# Antibody substitutions against an Oceanobacillus spore coat protein

An arginine on a helix of an Oceanobacillus spore coat protein meets both an acidic side chain and an aromatic ring of the antibody Fv studied here. All structures and changes in binding come from computation, not experiment.

Target (possibly a single domain): MEHLPAVDVGLMSDHLMAHEGMLQKLRTYQEIATSHDLKRILALQYNVMSDHVRVMLKLIDPNYTSYVELAPINMTLLEQNSIGHFGISQADHWIAREAHTSAKDMANTNFTSALMMQNQNVRNVHVEMALQQLKMMELYEQFIHRIGGPFIPRVSNEEQLRTYNYFQALFSN

Starting design: VH: DVQLQESGPSLVKPSQTLSLTCSVTGDSVTNEFWSWIRKFPGNRLEYMGYVNLNGQSEYNPSLKSRISITRDTSKNQYYLDLNSVTTEDTATYYCANDSFEYWGQGTLVTVSA VL: DIVLTQSPATLSVTPGNSVSLSCRASQSVEDKLHWYQQKSHESPRLLIKFASQRVSGIPSRFSGSGSGTDFTLSINSVETEDFGMYFCQQSSGDPLTFGGGTKLEIK

The two are predicted to dock like this:
Amino acid sequence: MEHLPAVDVGLMSDHLMAHEGMLQKLRTYQEIATSHDLKRILALQYNVMSDHVRVMLKLIDPNYTSYVELAPINMTLLEQNSIGHFGISQADHWIAREAHTSAKDMANTNFTSALMMQNQNVRNVHVEMALQQLKMMELYEQFIHRIGGPFIPRVSNEEQLRTYNYFQALFSN
Amino acid sequence: DVQLQESGPSLVKPSQTLSLTCSVTGDSVTNEFWSWIRKFPGNRLEYMGYVNLNGQSEYNPSLKSRISITRDTSKNQYYLDLNSVTTEDTATYYCANDSFEYWGQGTLVTVSA
Amino acid sequence: DIVLTQSPATLSVTPGNSVSLSCRASQSVEDKLHWYQQKSHESPRLLIKFASQRVSGIPSRFSGSGSGTDFTLSINSVETEDFGMYFCQQSSGDPLTFGGGTKLEIK
């Protein structure tokens, strides 16, 4: 079997170190959080990232010759719930915001690394890892919105239509 | 179809450790949070704690100094250990999933000399 | 801890009549209040989740209402198999807590 490109191993080494730190942080967050719903999202991300570590170790192992696949996230753990902001601790608020930002950043980093990787199996796995972190970001975003999350200003219909009309005209003819 | 069943001794002496097993079928212990609840004489229910899908546990603060909830993924079981029991720990012990939709049938544990 | 107070402690009813059981929380639990039935020598059975959502397979004579701190379980036209204990439980804060129960018995 041909050995991995140096860039692939180097990027995965960086990702493995980041995963070690993030897994410790997620364990701590689960201890501090008081919302059971938030604890479930944190535990799910811990599980997802633990799988990422196992998968990266298989990719690096020169004796592992099978194609490596990333298992899908098991979403059935998280039921749709009606959520208000009463009984949510201050720690729940800052944990959810930090975890949201971290998942977003990891999705970006994994996708950027996939673009630089040369081995097709390594690249494919990192695209999937990026998509899983995007899903984790969306779960934290849904939690934040349910507990009275950030103000999200919207454009007016007129502003949106003006943008549409400009680009529709530009790409006609 | 998820099913849970408690097993373990029905009599434990004071100061000993109460140890119970919950056997899970129809689902994996790695797919959910799994809980222990007990019901005292007089119908008071107490949530004791859980083990999550990653094997990490959280406990009711009232029990934290003497409780341990663990699991064995190869046997698809999870466990309750309650140390230094007294007659006040006499109760029916239940295992349940985190949504409390699935419960074991319960096992009465009597703490008596 | 969030304390759940159920009233009355005992409720006697003739089959065919309707009843309401009360659960009051010491602080808001929003809609994260759940109702269970427990008959003699059986495990608890989830009836209503999130204040008002009937669990699949539960008869339509059971319904829940309320939010915040005051919650009600209603049983229309009580049947003989409905006698037993009823508990409320909150999932808003840790630890999860249960009410003291209401015994529903034949009059």

Numbering is sequential along each chain. H: and L: mark the antibody's heavy and light chains, and target residues have no prefix. The arginine, R40, lies in a mostly helical site that also includes loop residues N74 and Q80 to G87. Each trial modifies the working design, the best so far, and is compared with it.

## 1. L:D94W

With L:D94W in CDR-L3, predicted binding is essentially unchanged. The aspartate has no steady target contact, while the tryptophan packs against K39. Aromatic rings can suit a lysine's long hydrocarbon stem, but this contact brings no evident benefit, and the starting design is kept.

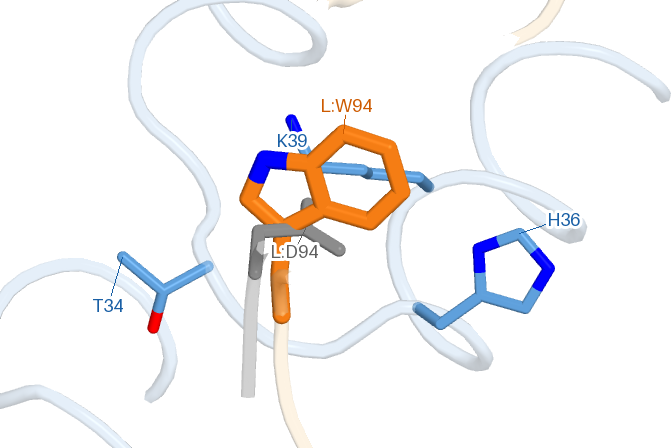
L:D94W is shown near T34, H36 and K39, with the old side chain gray, the new one orange and target residues blue. The close-ups each come from a single predicted structure, whose polar contacts are dashed; the description keeps to bonds found in a majority of the models.

## 2. H:L53A and L:D31P

Combining H:L53A in CDR-H2 with L:D31P in CDR-L1 improves predicted binding. The leucine lies against A43, N47 and L77, whereas alanine reaches only L77. Elsewhere, H:N31 gains contact with T76, H:Y50 hydrogen-bonds to K39, and H:N54 hydrogen-bonds to Q30. The smaller side chain may let its neighbors settle against the helices. Neither residue at L:31 contacts the target steadily, but proline could stiffen its loop, so the credit cannot be assigned. Both substitutions enter the working design.

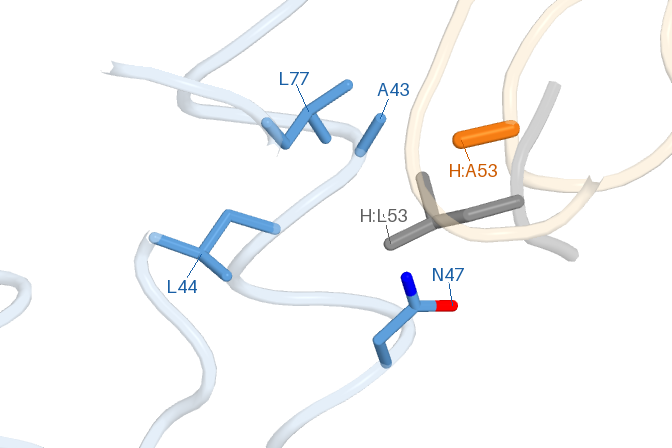
H:L53A is shown with A43, L44, N47 and L77.

## 3. H:E32G

The CDR-H1 substitution H:E32G greatly reduces predicted binding, and the complex can no longer be placed reliably. The glutamate forms a salt bridge with R40 and rests against Q80. Glycine can do neither and also makes the backbone more flexible. As this is the only change, the loss belongs to this position and probably reflects the missing charge pair. The glutamate stays.

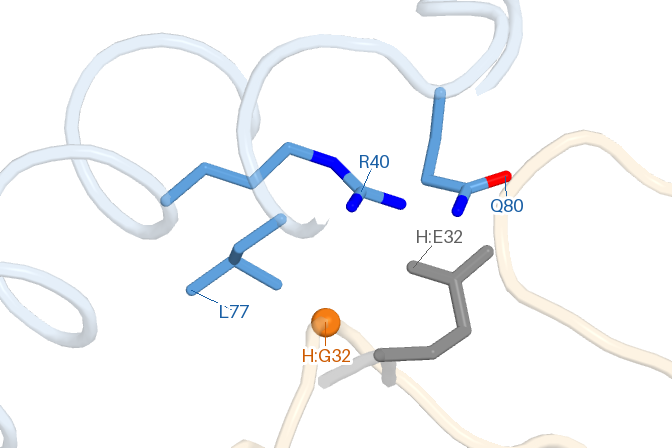
H:E32G, overlaid on the earlier design's pose, is shown with R40, L77 and Q80.

## 4. H:D98F and L:S91L

A variant with H:D98F in CDR-H3 and L:S91L in CDR-L3 is predicted to bind far more weakly, with no dependable pose. H:D98 hydrogen-bonds to H36 and pairs with R40, while L:S91 hydrogen-bonds to the I83 backbone and touches G84. Both replacements are larger and lack polar side-chain groups, so either could crowd the interface or leave a polar partner unsatisfied. Neither is kept.

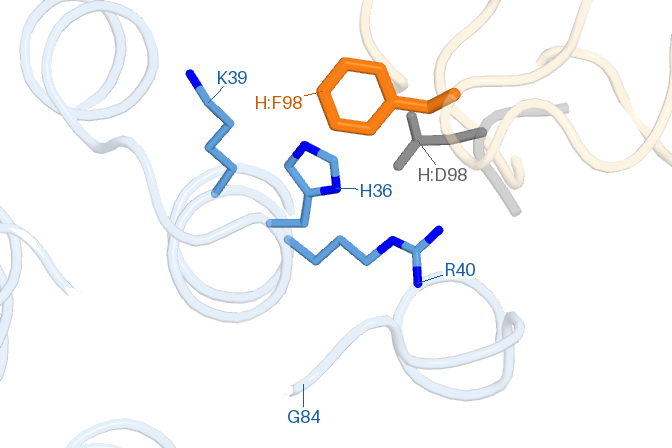
H:D98F is shown with H36, K39, R40 and G84.

## 5. H:N31S and H:F33L

With H:N31S and H:F33L, both in CDR-H1, the modelled interaction gets much weaker and its geometry is uncertain. The asparagine hydrogen-bonds to N74 and touches T76, and the phenylalanine lies across K39, R40, A43 and L77. Serine may be too short for the hydrogen bond, and leucine lacks the ring's broad face. The effects cannot be separated, and both substitutions are discarded.

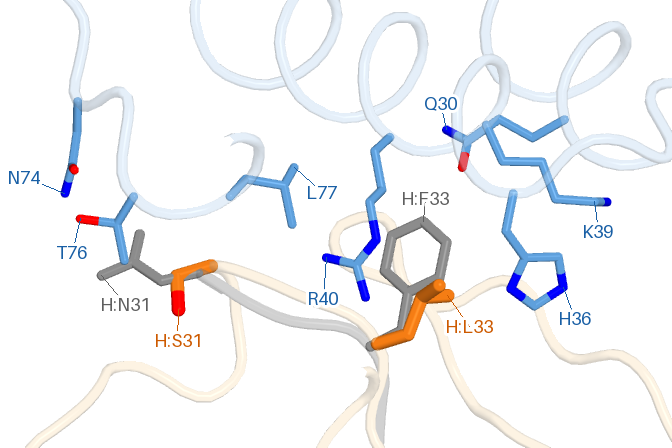
H:F33L and H:N31S, overlaid on the earlier design's pose, are shown with Q30, H36, K39, R40, N74, T76 and L77.

## 6. H:Q56F

H:Q56F in CDR-H2 comes out ahead in the prediction. Glutamine hydrogen-bonds to Q30 and the R27 backbone and lies along R27. Phenylalanine gives up those bonds but packs against both R27 and Y46, suggesting that nonpolar contact is worth more here. Across the interface, L:S91 gains a backbone-to-backbone hydrogen bond with F86, and L:L96 meets H85. The substitution joins the working design.

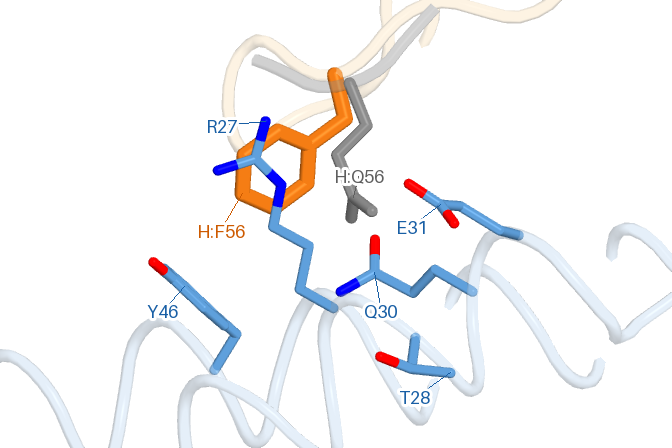
H:Q56F is shown with R27, T28, Q30, E31 and Y46.

## 7. L:E30D

Predicted affinity is about the same with L:E30D in CDR-L1. Neither side chain makes a lasting contact with the target, so shortening it while preserving its charge presumably matters little. The working design keeps its glutamate.

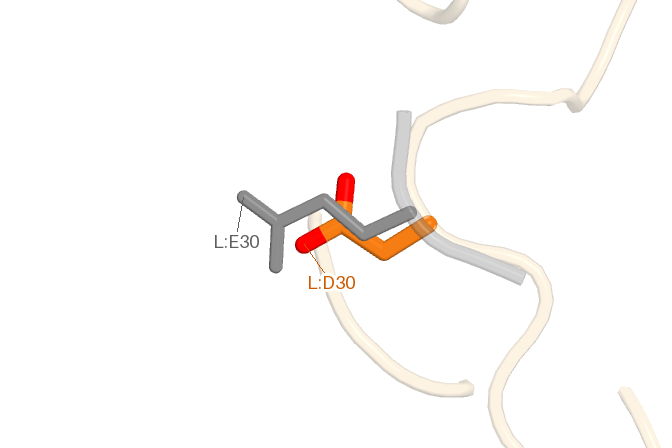
L:E30D is shown with no target residue near enough to draw.

## 8. H:F33K and L:S92N

Pairing H:F33K in CDR-H1 with L:S92N in CDR-L3 sharply reduces predicted binding and leaves the pose unresolved. Lysine replaces the ring that covers K39, R40, A43 and L77, and its charge may be repelled by the basic residues. L:S92 hydrogen-bonds to G87 through backbone atoms, which asparagine could in principle also do. The lost ring is the likelier cause, though it is not tested alone. The pair is dropped.

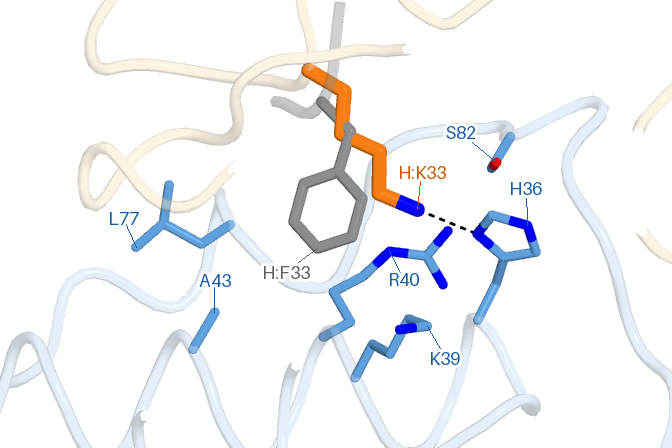
H:F33K is shown with H36, K39, R40, A43, L77 and S82.

## 9. H:N31R and L:L96M

H:N31R in CDR-H1, together with L:L96M in CDR-L3, falls far behind in the prediction. Arginine still touches T76 but loses the hydrogen bond to N74. Methionine keeps leucine's contact with F86 but not with H85. L:S91 also loses its backbone bond to F86, while L:K49 newly meets I83 and L:F50 meets H85. These shifts suggest a less favorable seating against the target loop, and neither substitution is retained.

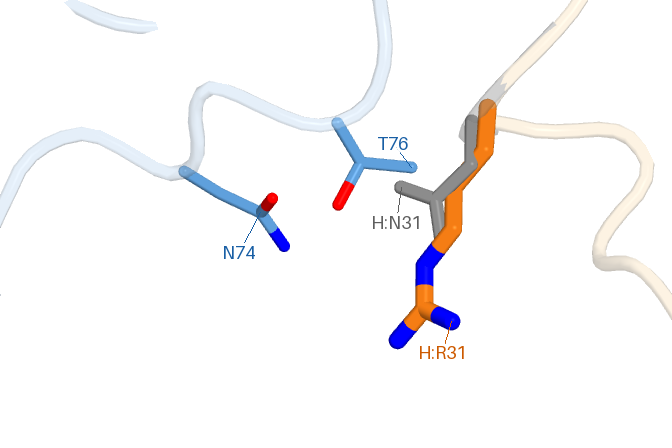
H:N31R is shown with N74 and T76.

## 10. H:N52Q and H:S99G

Predicted affinity is much lower with H:N52Q in CDR-H2 and H:S99G in CDR-H3, and no trustworthy pose emerges. H:N52 hydrogen-bonds to Q30, and glutamine's extra length may misplace the amide. H:S99 only grazes S82, I83 and H85, but glycine could loosen the loop that carries H:D98. Either change may be responsible, and the working design stands.

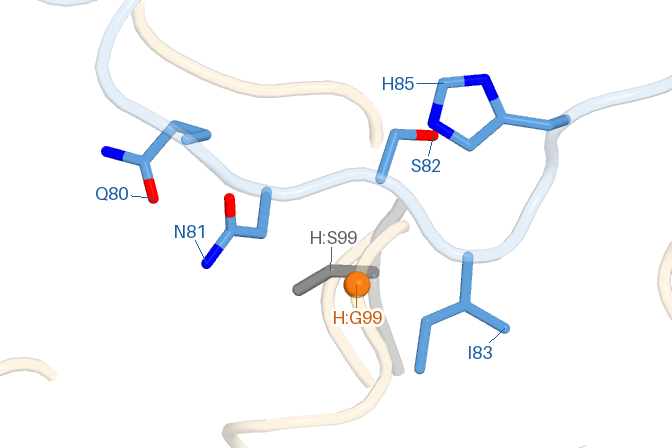
H:S99G is shown with Q80, N81, S82, I83 and H85.

## 11. H:N31H and L:D94S

The variant carrying H:N31H in CDR-H1 and L:D94S in CDR-L3 is predicted to bind more weakly. Histidine preserves the N74 hydrogen bond and the T76 contact, and adds packing against N74. L:D94 touches F86 in the working design, as does the serine replacing it. The contacts do not explain the decline, and neither substitution is carried forward.

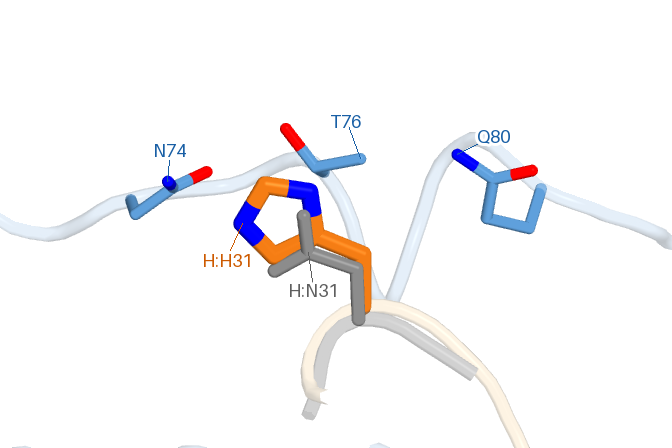
H:N31H is shown with N74, T76 and Q80.

## 12. H:E32F and H:F100Y

H:E32F in CDR-H1 and H:F100Y in CDR-H3 make the modelled interaction far weaker, with an uncertain binding geometry. Phenylalanine cannot reproduce the glutamate's salt bridge to R40 and may fit poorly beside Q80. H:F100 lies against H85, where tyrosine would have to accommodate an added hydroxyl. Trial 3 suggests that losing the glutamate could suffice, so little is learned about the tyrosine. Both are set aside.

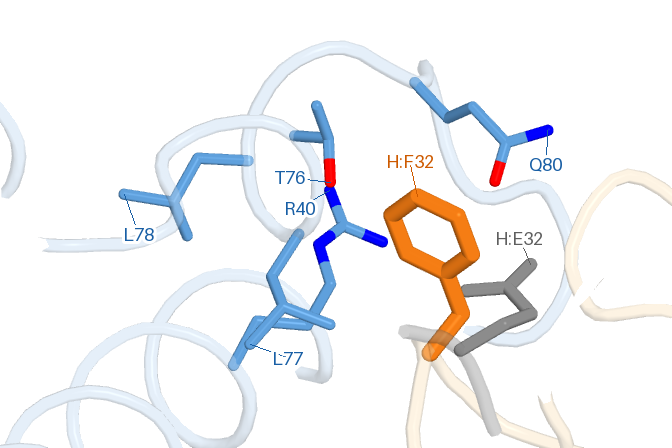
H:E32F is shown with R40, T76, L77, L78 and Q80.

## 13. H:F56I and L:G93I

Predicted affinity is higher with H:F56I in CDR-H2 and L:G93I in CDR-L3. Isoleucine at H:56 keeps the R27 contact and exchanges Y46 for Q30. Its neighbor H:N54 gains a backbone hydrogen bond to R27 and packing against Q30, but loses its bond to the A43 backbone. L:93 only brushes F86 before and after, while L:K32 shifts its packing from F86 to G84 and L:S91 loses its backbone bond to F86.

A compact nonpolar group at H:56 may seat CDR-H2 better, or replacing glycine may restrain CDR-L3. The trial does not distinguish these, and both substitutions pass into the working design.

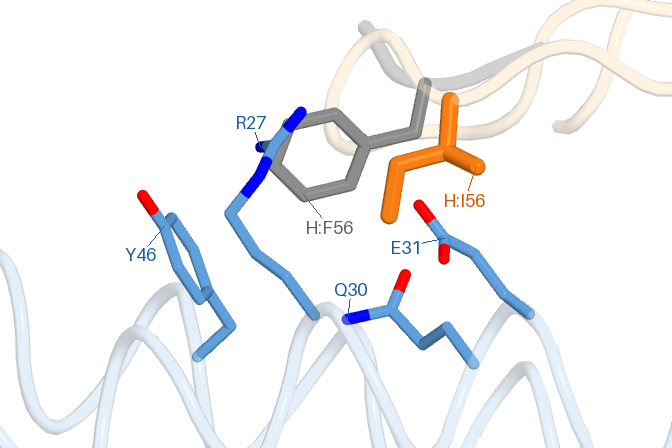
H:F56I is shown with R27, Q30, E31 and Y46.

## 14. H:A53M and H:N54M

Introducing H:A53M and H:N54M into CDR-H2 greatly reduces predicted binding, and no reliable pose is found. The alanine touches L77. The asparagine hydrogen-bonds to Q30, N47 and, through its backbone, R27, while fitting against Q30, A43 and Y46. Methionine cannot replace the amide's bonds, and renewed bulk at H:53 may add crowding. The working design is unchanged.

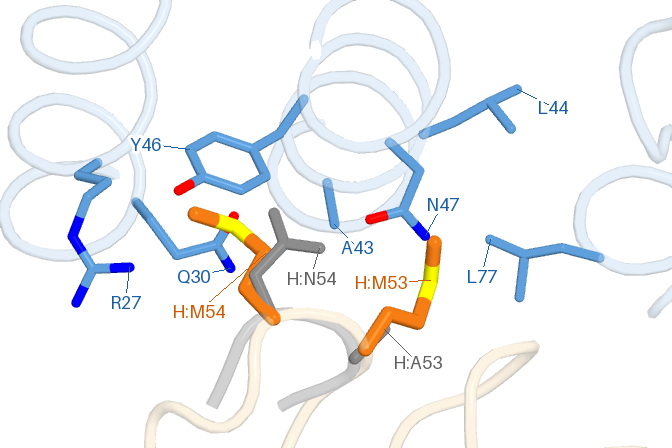
H:A53M and H:N54M are shown with R27, Q30, A43, L44, Y46, N47 and L77.

## 15. H:N52R and H:E101H

With H:N52R in CDR-H2 and H:E101H in CDR-H3, the design comes out far behind in the prediction and its placement is doubtful. The original residues hydrogen-bond to Q30 and N81, respectively. Arginine, like glutamine in trial 10, may be too long for the first bond, and histidine changes both shape and charge at the second. Neither effect is isolated, and neither substitution is adopted.

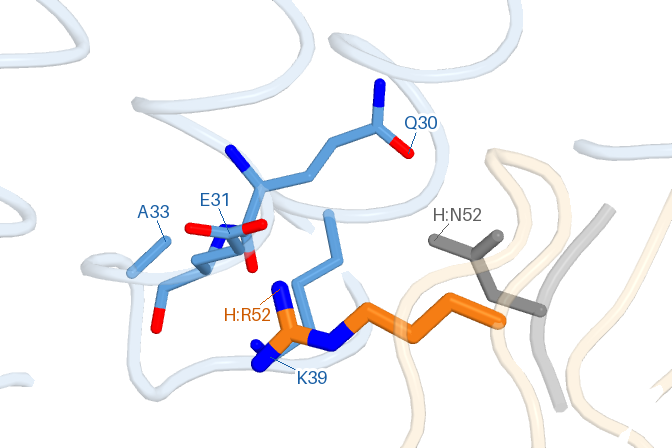
H:N52R, overlaid on the earlier design's pose, is shown with Q30, E31, A33 and K39.

## 16. H:Y50F and H:D98V

The modelled interaction gets weaker with H:Y50F in CDR-H2 and H:D98V in CDR-H3. Either ring at H:50 packs against H36. Valine also touches H36, but the aspartate's hydrogen bond to H36, salt bridge to R40 and backbone bond to H85 disappear. L:K32 loses its hold on G84 and L:F50 its contact with S82, although L:S91 regains its backbone bond to F86. Losing the acid is the more plausible cause, consistent with trial 4. The pair is not kept.

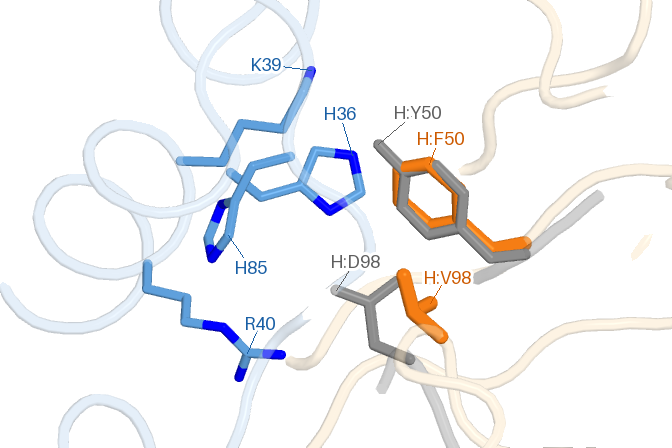
H:D98V and H:Y50F are shown with H36, K39, R40 and H85.

## What the predictions favor

The best design is that of trial 13, which differs from the start by H:L53A, H:Q56I, L:D31P and L:G93I. It is predicted to bind far more tightly than the starting design, and its interface is modelled with confidence.

Final design: VH: DVQLQESGPSLVKPSQTLSLTCSVTGDSVTNEFWSWIRKFPGNRLEYMGYVNANGISEYNPSLKSRISITRDTSKNQYYLDLNSVTTEDTATYYCANDSFEYWGQGTLVTVSA VL: DIVLTQSPATLSVTPGNSVSLSCRASQSVEPKLHWYQQKSHESPRLLIKFASQRVSGIPSRFSGSGSGTDFTLSINSVETEDFGMYFCQQSSIDPLTFGGGTKLEIK

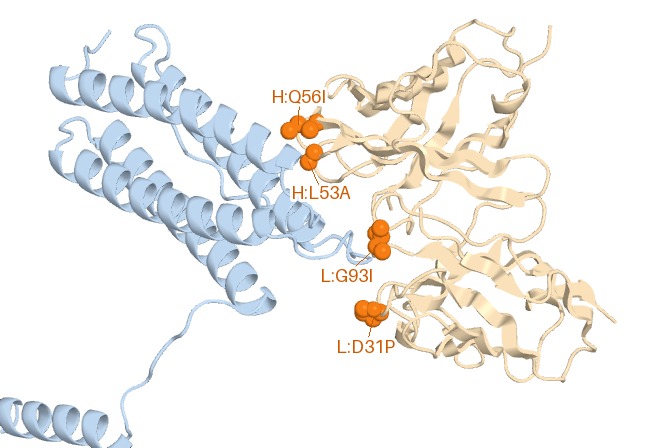
The whole final complex is shown with the target pale blue, the binder pale orange and the side chains that differ from the start as orange spheres.

The predictions favor acids at H:32 and H:98 facing R40, with the aromatic H:F33 covering K39, R40 and L77. H:E58 pairs with K39, though it is never varied. Short amides at H:31, H:52 and H:54 suit N74, Q30 and N47. Along the same helical face, a small residue at H:53 and a nonpolar one at H:56, beside R27, are favored.

The target loop from N81 to F86 receives hydrogen bonds from H:E101, L:K32, L:H34 and L:S91, mostly to its backbone, and nonpolar packing from H:F100, L:F50 and L:L96.

The predictions argue against removing the acids near R40, replacing the H:33 ring, or exchanging the short amides for other side chains. Only H:E32G and H:Q56F isolate a clear effect, so the other preferences are inferences from paired substitutions or modelled contacts.